# Design review: a minibinder against a bacterial YdhG-like domain

This site on a bacterial YdhG-like domain-containing protein mixes two kinds of chemistry. Aromatic and aliphatic side chains lie across its strands, while the surrounding loops present lysines, polar groups and exposed backbone. A binder has to cover the nonpolar surface while replacing the hydrogen bonds that nearby groups would otherwise make with water. All structures and binding outcomes here are computed predictions, not experimental measurements.

Target sequence: MPNRLCLSGSGGVMTKDDNTEFIAVLQSFDLTVQKIALEARSLIFDVLPQTVEVVWSQQKTMGYGTGPKKMSEHFCWIAPYKKHVLLGFNYGSELADPEHLLEGTGKLFRHIRLATPEDLHKPAVRALLKQAATHRVPPPK

The starting design is a helical minibinder of 67 residues: MSDQERFFLREYGDDIRRAIREARRESGSRRVSTARVAAAYRRLFPDEDLSQFFSERELRSAIRRLL

Predicted structure:
Amino acid sequence: MPNRLCLSGSGGVMTKDDNTEFIAVLQSFDLTVQKIALEARSLIFDVLPQTVEVVWSQQKTMGYGTGPKKMSEHFCWIAPYKKHVLLGFNYGSELADPEHLLEGTGKLFRHIRLATPEDLHKPAVRALLKQAATHRVPPPK
Amino acid sequence: MSDQERFFLREYGDDIRRAIREARRESGSRRVSTARVAAAYRRLFPDEDLSQFFSERELRSAIRRLL
């Protein structure tokens, strides 16, 4: 059984106020990591209120898009780890990044390593999310 | 291990292990190339063309770590 079948629609009904699955993923992580992930989630919904969240509980990753489809509608993702959070950008190599925040060597995937909440407060992070929310993804429904 | 490699293995590791098992089954050998595993992956998961987001080198590196 493929662990990724949740792409077929299991998380397509998440709103800003409905964070139950998100919180469940975070419970095994330190409180600092939980805070960073929650603030990153809040920023994503602030940038695009119509955002659709998909939670992959086994992979402990959350995807964000203008719809539920990972390969065509997602523009960023959150992945918590023991001491940090990755804020990822599905098409990161194509985004304007004048402050050079993006890391990674993938064809398209880039990420920002968030070790403290202050890492999210850089205006360039919000600017990247704003670009991502309209880049190569359809308009929100 | 880099952040990107760690993410890739956590995100796709189980699916890659399934592709390894499928490639071994198809060839009748436990020794399979990373190219054969990548081909099995694409067949098992046709809706997830990882080459859109990751380089061939990244995919093959992850496969090698799991072989």
């Amino acid at each position: 059984m493929p662990n990724r079948l949740c792409l077929s629609g299991s998380g397509g009904v998440m709103t800003k106020d409905d964070n139950t699955e998100f919180i469940a993923v975070l419970q095994s992580f330190d409180l600092t990591v939980q805070k960073i992930a929650l603030e990153a989630r809040s920023l994503i919904f602030d940038v695009l209120p119509q955002t659709v969240e998909v939670v992959w509980s086994q992979q402990k990753t959350m995807g964000y898009g203008t719809g539920p489809k990972k390969m065509s509608e997602h523009f960023c993702w959150i992945a918590p780890y023991k001491k940090h959070v990755l804020l990822g950008f599905n098409y990161g190599s194509e985004l304007a990044d004048p402050e050079h925040l993006l890391e990674g060597t993938g064809k398209l995937f880039r990420h920002i390593r968030l070790a403290t909440p202050e890492d999210l407060h850089k205006p360039a992070v919000r600017a990247l999310l704003k670009q991502a929310a309209t880049h190569r993804v359809p308009p929100p429904k | 291990m880099s952040d990107q490699e760690r993410f890739f293995l956590r995100e796709y590791g189980d699916d890659i292990r399934r592709a390894i098992r499928e490639a071994r089954r198809e060839s009748g050998s436990r020794r399979v190339s990373t190219a054969r595993v990548a081909a099995a992956y694409r067949r098992l998961f046709p809706d997830e063309d990882l080459s859109q987001f990751f380089s061939e080198r990244e995919l093959r590196s992850a496969i090698r770590r799991l072989l």

## The first helix and the neighbouring loop

Binder helix 1 lies across the strands, with F7 against target W77, A79 and F109. A later binder loop places F53 among target M71, N90, Y91, L108 and F109. The starting design is the initial running best, and edits carry forward only when a variant outranks the running best.

Q4E+R10P+S51M ranks far worse. No reliable bound arrangement emerges, so the new contacts are unknown. Beforehand, binder Q4 hydrogen-bonds to target T105, binder R10 bonds to the backbone of target Q59, K60 and P80, and binder loop residue S51 only grazes the target. Proline cannot supply arginine's hydrogen bonds and tends to disrupt helices, making it a plausible cause, though its effect is not isolated.

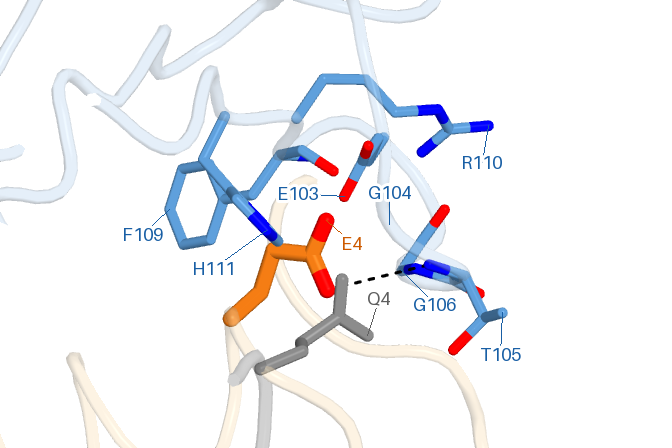
Q4E is shown near target G104, T105 and H111, with the old side chain gray, the new one orange and target residues blue. Only one of the repeated predictions is pictured each time, with dashes for its possible hydrogen bonds; the discussion ignores those that don't recur across predictions.

F7M+D14Q+R18E, all in helix 1, is predicted to bind far more weakly. Binder M7 reaches target L86 but gives up the phenyl ring's packing against W77, A79 and F109. Binder Q14 gains a hydrogen bond to target Q58, while position 18 stays peripheral. The salt bridge from binder E11 to target R4 also disappears. Losing a broad, flat ring over the strands may account for part of the decline.

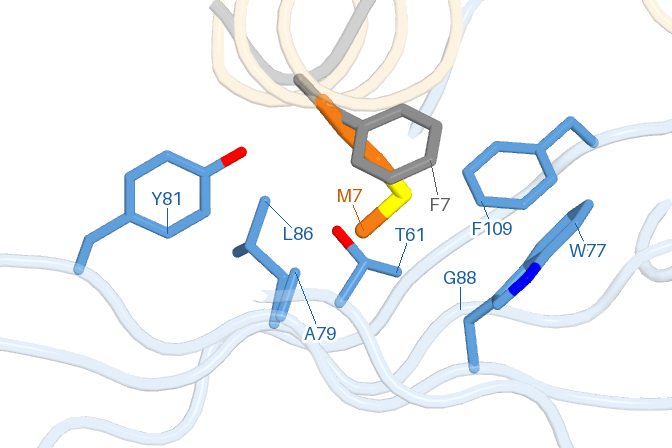
F7M is shown with target W77, A79, L86 and F109.

The single loop edit E48L ranks worse. Binder E48 only skirts target R4 and M71, and leucine finds no substantial packing in its place. Elsewhere, binder D3 gains a hydrogen bond to target H111, but binder Q4, E11 and Y12 lose polar links to target T105, R4 and K70, respectively. The cost therefore appears to be indirect.

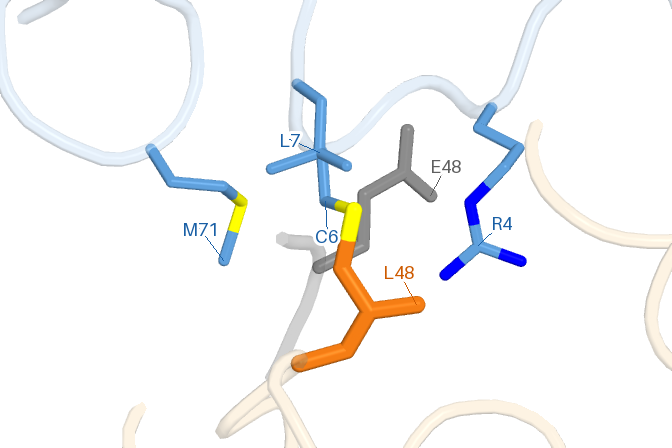
E48L is shown beside target R4 and M71.

## The polar margins of the strands

Q4T+E11Q+F54W is expected to enhance affinity and becomes the running best. Binder Q11 gives up glutamate's salt bridges to target R4 and K70, but keeps the hydrogen bond to T61 and the contact with Q59, and now rests against W77. A neutral amide may suit this aromatic border better than a charge. The shorter binder T4 loses glutamine's bonds to target T105, while binder W54 covers target F109 as phenylalanine did. Binder F7 also gains contact with target L86, and binder Q52 bonds to target Y91. No single edit can take the credit, and all three carry forward.

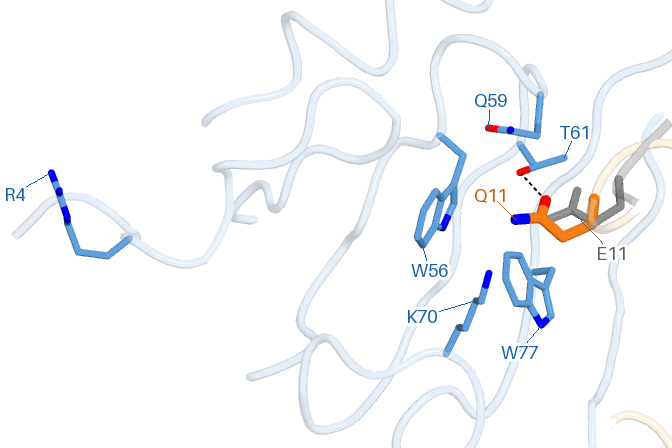
E11Q is shown among target R4, Q59, T61, K70 and W77.

R10K leaves the ranking about the same and is not retained. Arginine donates hydrogen bonds to the backbone of target K60 and P80; lysine uses Q59 and P80, and still lies along T61 and Y81. Binder T4 also picks up a bond to target H111. Either long, positive side chain seems able to serve these backbone carbonyls.

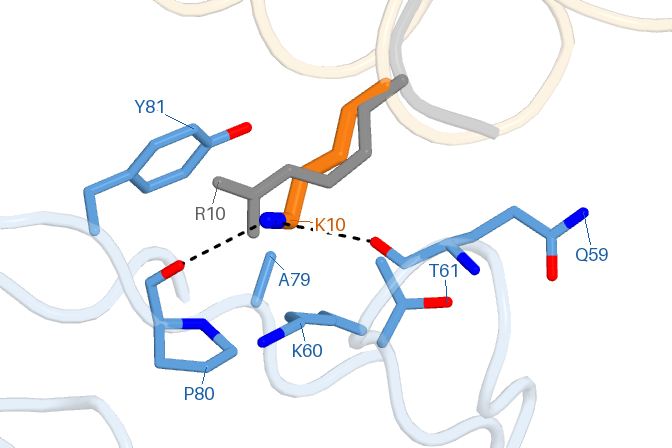
R10K is shown with target Q59, K60, P80 and Y81.

With F7V+Y12L+F53E, predicted binding is much weaker. Binder V7 keeps target W77 but no longer reaches A79, L86 or F109, while binder L12 settles against target K70. Binder E53 still hydrogen-bonds to the target backbone from K107 to F109, yet loses the packing against M71, N90, Y91 and L108. Poorer nonpolar coverage at positions 7 and 53 is a likely explanation, though their shares cannot be separated.

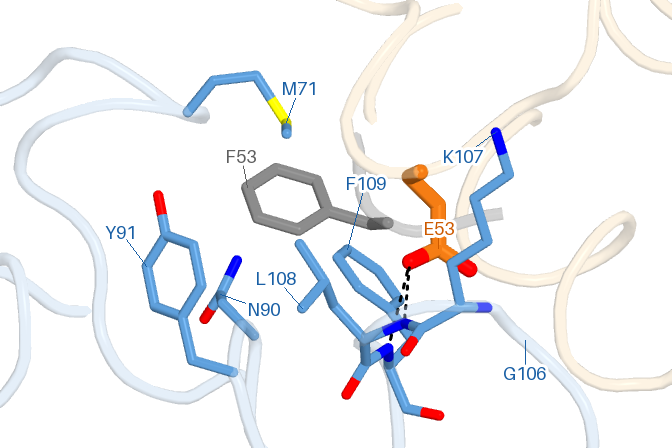
F53E is shown with target M71, N90, Y91 and G106 through F109.

T4V alone ranks far worse. Threonine and valine both sit at the fringe of target G104 and H111. After the edit, binder D3 shifts from target H111 and E103 toward L86, and binder F7 loses its own contact with L86. Because valine replaces a hydroxyl with a methyl at nearly the same size, polarity probably matters here, although the light contacts at position 4 do not explain so large an effect.

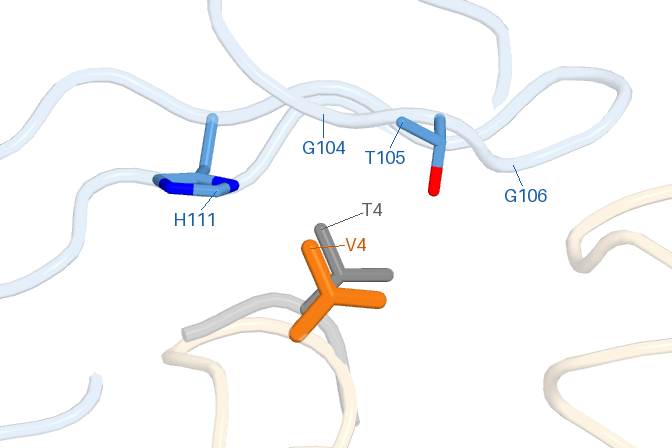
T4V is shown near target G104, T105, G106 and H111.

Q11I+D15E+Q52M is expected to reduce affinity sharply. Binder I11 contacts target K70, W77 and F109, and its backbone bonds to K70, but glutamine's hydrogen bond to T61 is gone. Binder E15 gains a salt bridge to target K70 as binder E48 loses its own, and binder M52 gives up the bond to target Y91. The added nonpolar contact apparently fails to repay the lost polar interactions.

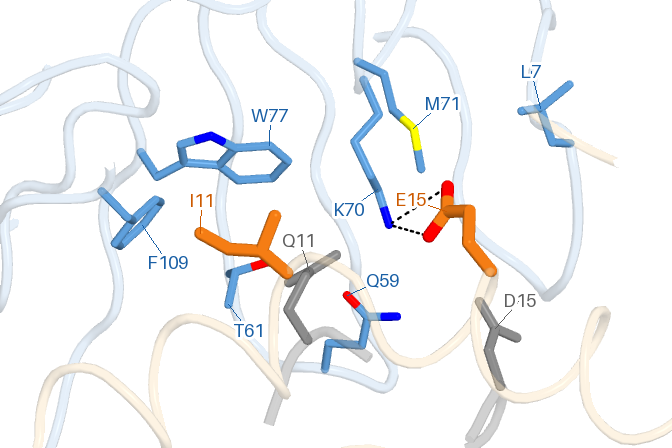
Q11I and D15E are shown with target Q59, T61, K70 and W77.

T4I+Q11L+Q52D also ranks far worse. Binder I4 leans on target H111, which binder D3 no longer contacts. Binder L11 keeps target W77 and makes a backbone bond to K70 but loses T61, and binder D52 does not bond to target Y91. The result fits a preference for polar groups at positions 4 and 11 without isolating either.

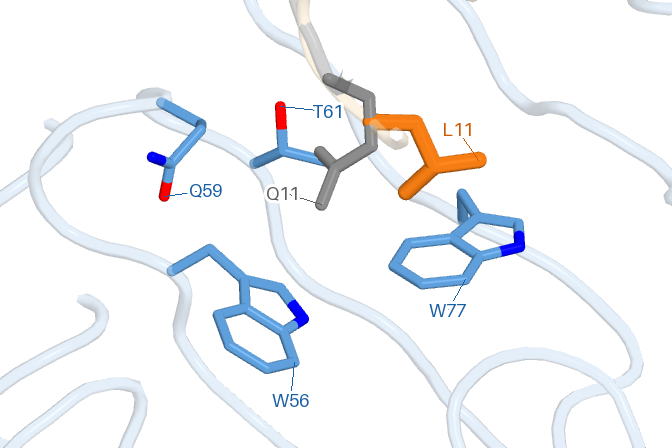
Q11L is shown among target W56, Q59, T61 and W77.

## The loop pocket around target Y91

F53L is predicted to bind more tightly and is carried forward in the new running best. Like phenylalanine, binder L53 nestles against target M71, N90, Y91 and L108, and its backbone pairs with that of K107, L108 and F109. Binder Q52 loses its bond to target Y91, so that bond appears dispensable. The gain belongs to this edit, but the contacts do not explain it; perhaps the smaller side chain fits with less strain.

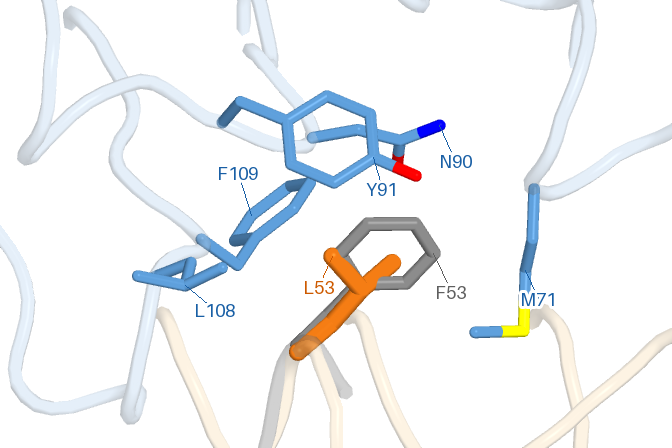
F53L is shown among target M71, N90, Y91, L108 and F109.

## The strand face from target Q59 to Y81

R10K+Y41Q+E58Y ranks far worse than the running best. Binder K10 bonds to the backbone of target Q59 but lacks arginine's contacts with P80 and Y81. Position 41, in binder helix 2, remains marginal. In helix 3, binder Y58 trades a bond to target T105 for one to the G106 backbone, and binder T4 also loses its bond to T105. Since R10K alone is neutral in the earlier background, the other edits or the combination are more likely responsible.

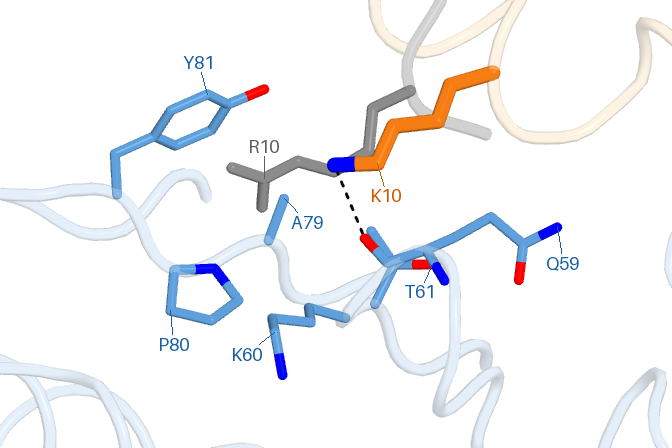
R10K is shown beside target Q59, T61, P80 and Y81.

For F7I+R10A+Q11R, the prediction is much weaker binding. Binder I7 retains most of the hydrophobic patch, exchanging target A79 for Y81. Binder A10 is too short to bond to target P80 or lie along Y81, and binder R11 keeps target W77 but loses Q59 and T61. Weaker anchoring of helix 1 along this polar edge is a reasonable inference.

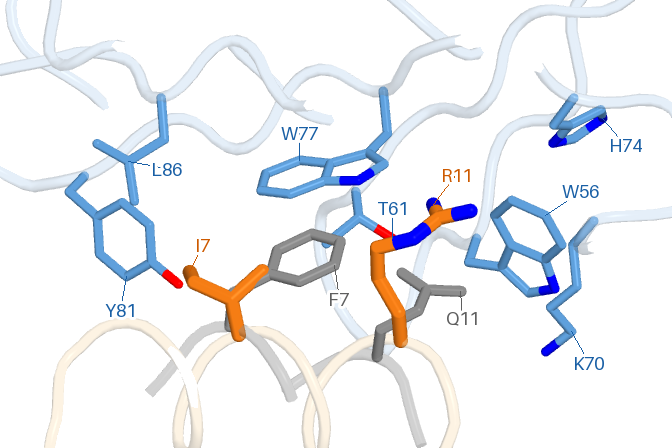
Q11R and F7I are shown with target T61, K70, W77, Y81 and L86.

F7W+R10E+Q52M is expected to reduce affinity greatly. Despite its larger ring, binder W7 keeps only target W77 and F109, losing A79 and L86. Binder E10 still meets target Y81, but a carboxylate cannot donate a hydrogen bond to the P80 carbonyl. Binder position 52 is peripheral before and after. Poor shape at position 7 and reversed charge at position 10 could both contribute.

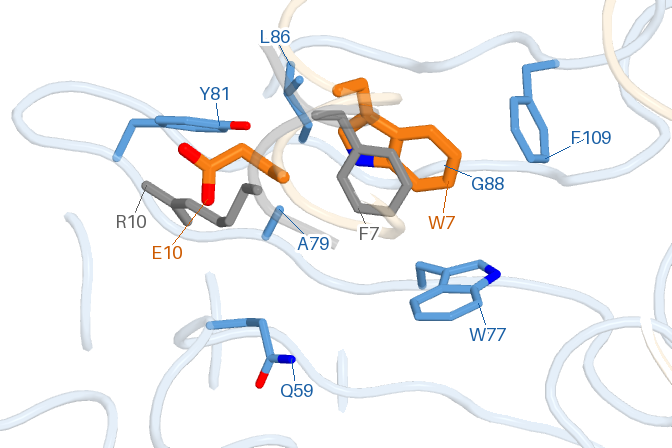
F7W and R10E are shown with target Q59, W77, A79, Y81, L86 and F109.

## The target loops around K70 and K107

Q11F+Y12M+L53F ranks far worse. Binder F11 turns to target K70, abandoning Q59, T61 and W77, while position 12 moves from target K70 to M71. The salt bridge between binder E48 and target K70 is lost. Binder F53 occupies leucine's pocket but lacks the backbone bond to target F109. Undoing F53L probably adds to the cost of removing the amide at position 11.

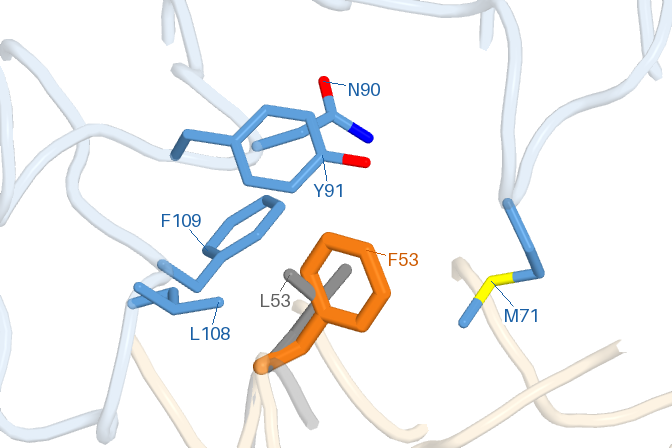
L53F is shown with target M71, N90, Y91, L108 and F109.

R6Q+F7L+L53A is predicted to bind far more weakly. Binder Q6 largely withdraws from target Y81, against which arginine lay. Binder L7 loses target A79 but adds Y81 and H111, so it remains well surrounded. Binder A53 loses packing against target M71 and L108, along with backbone bonds to K107 and F109. Alanine may be too small to seat the loop, though the helix edits could also matter.

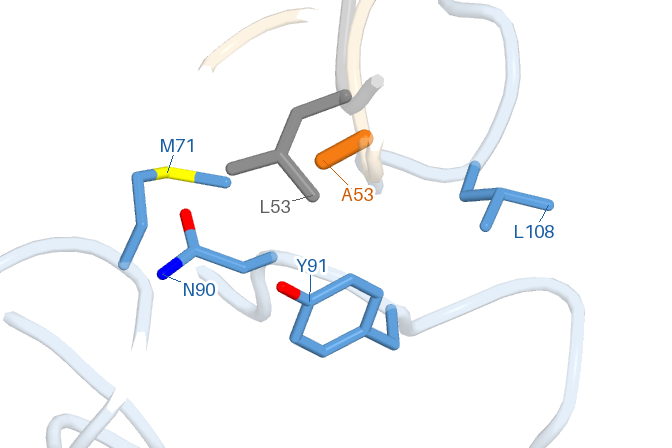
L53A is shown among target M71, N90, Y91 and L108.

A large reduction in affinity is expected for D3E+T4E+L53F. Binder E3 escapes the like charge of target E103 and bonds to H84, but forfeits aspartate's salt bridge to R113. Binder E4 bonds to the backbone of target G104 and T105, losing the bond to H111 that T4 makes in the running best. Binder F53 keeps backbone pairing only with target L108. Both the helix start and the loop are disturbed, so the cause remains unresolved.

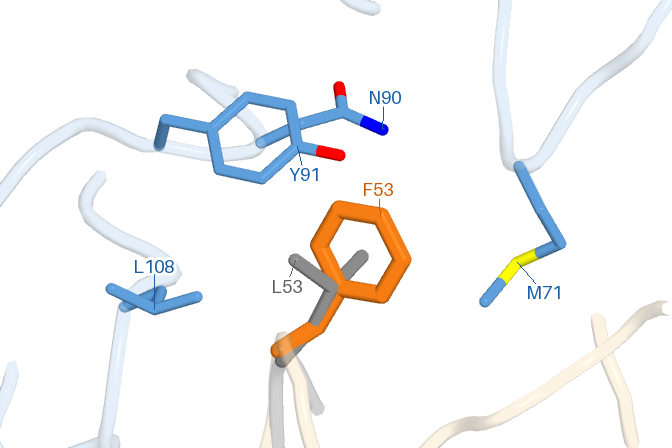
L53F is shown beside target M71, N90, Y91 and L108.

D15E+S51I+E58H ranks worse. Binder E15 preserves the salt bridge to target K70, and binder H58 keeps a hydrogen bond to target T105 while adding packing there. Binder I51 loses serine's backbone bond to target K107, and binder E48 loses its salt bridge to target K70. A bulky, branched residue at position 51 may shift the loop, but that edit is not tested alone.

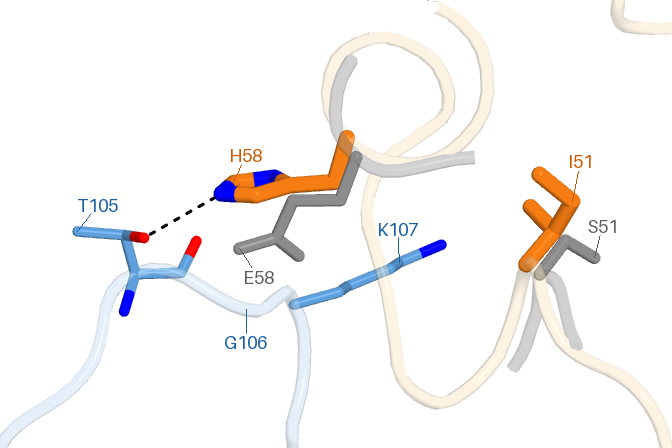
E58H and S51I are shown near target T105, G106 and K107.

## The whole interface

The overall best design carries Q4T+E11Q+F53L+F54W. It ranks better than the start, and its interface is predicted with confidence.

Final sequence: MSDTERFFLRQYGDDIRRAIREARRESGSRRVSTARVAAAYRRLFPDEDLSQLWSERELRSAIRRLL

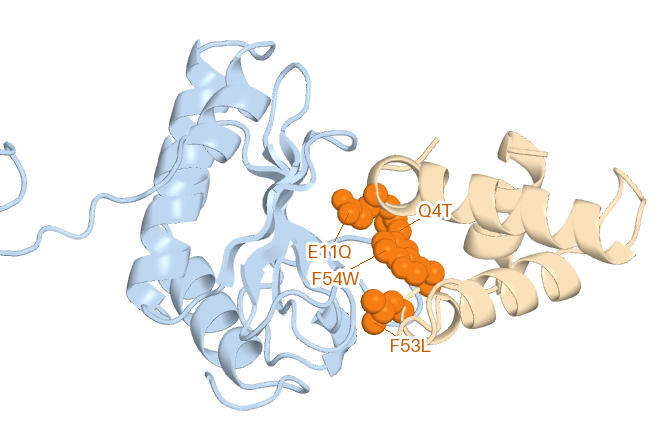
The final complex is shown with the target pale blue, the binder pale orange and the side chains that differ from the start as orange spheres.

The predictions favor well-fitted hydrophobic side chains at binder positions 7 and 53. Phenylalanine at 7 spans target W77, A79, L86 and F109; every replacement ranks far worse, although always alongside other edits. Leucine at 53 fills the pocket by target Y91 while its backbone pairs with K107 through F109, and it is the only improvement isolated to one edit. Beside it, an aromatic residue at 54 covers target F109.

Around these, the predictions favor polar side chains: aspartate at 3 for target R113, threonine at 4 near target T105 and H111, arginine or lysine at 10 for the target backbone around P80, and glutamine at 11 between target T61 and W77. In the final model, binder R6 lies against target Y81, and the acidic binder residues D15, D47 and E48 meet the target lysines K69 and K70.

The clearest changes to avoid are hydrophobic replacements at positions 4 and 48, where T4V and E48L each rank worse on their own, T4V by a wide margin. Combined edits also argue, less directly, against proline, alanine or glutamate at 10, hydrophobic residues or arginine at 11, and alanine or glutamate at 53.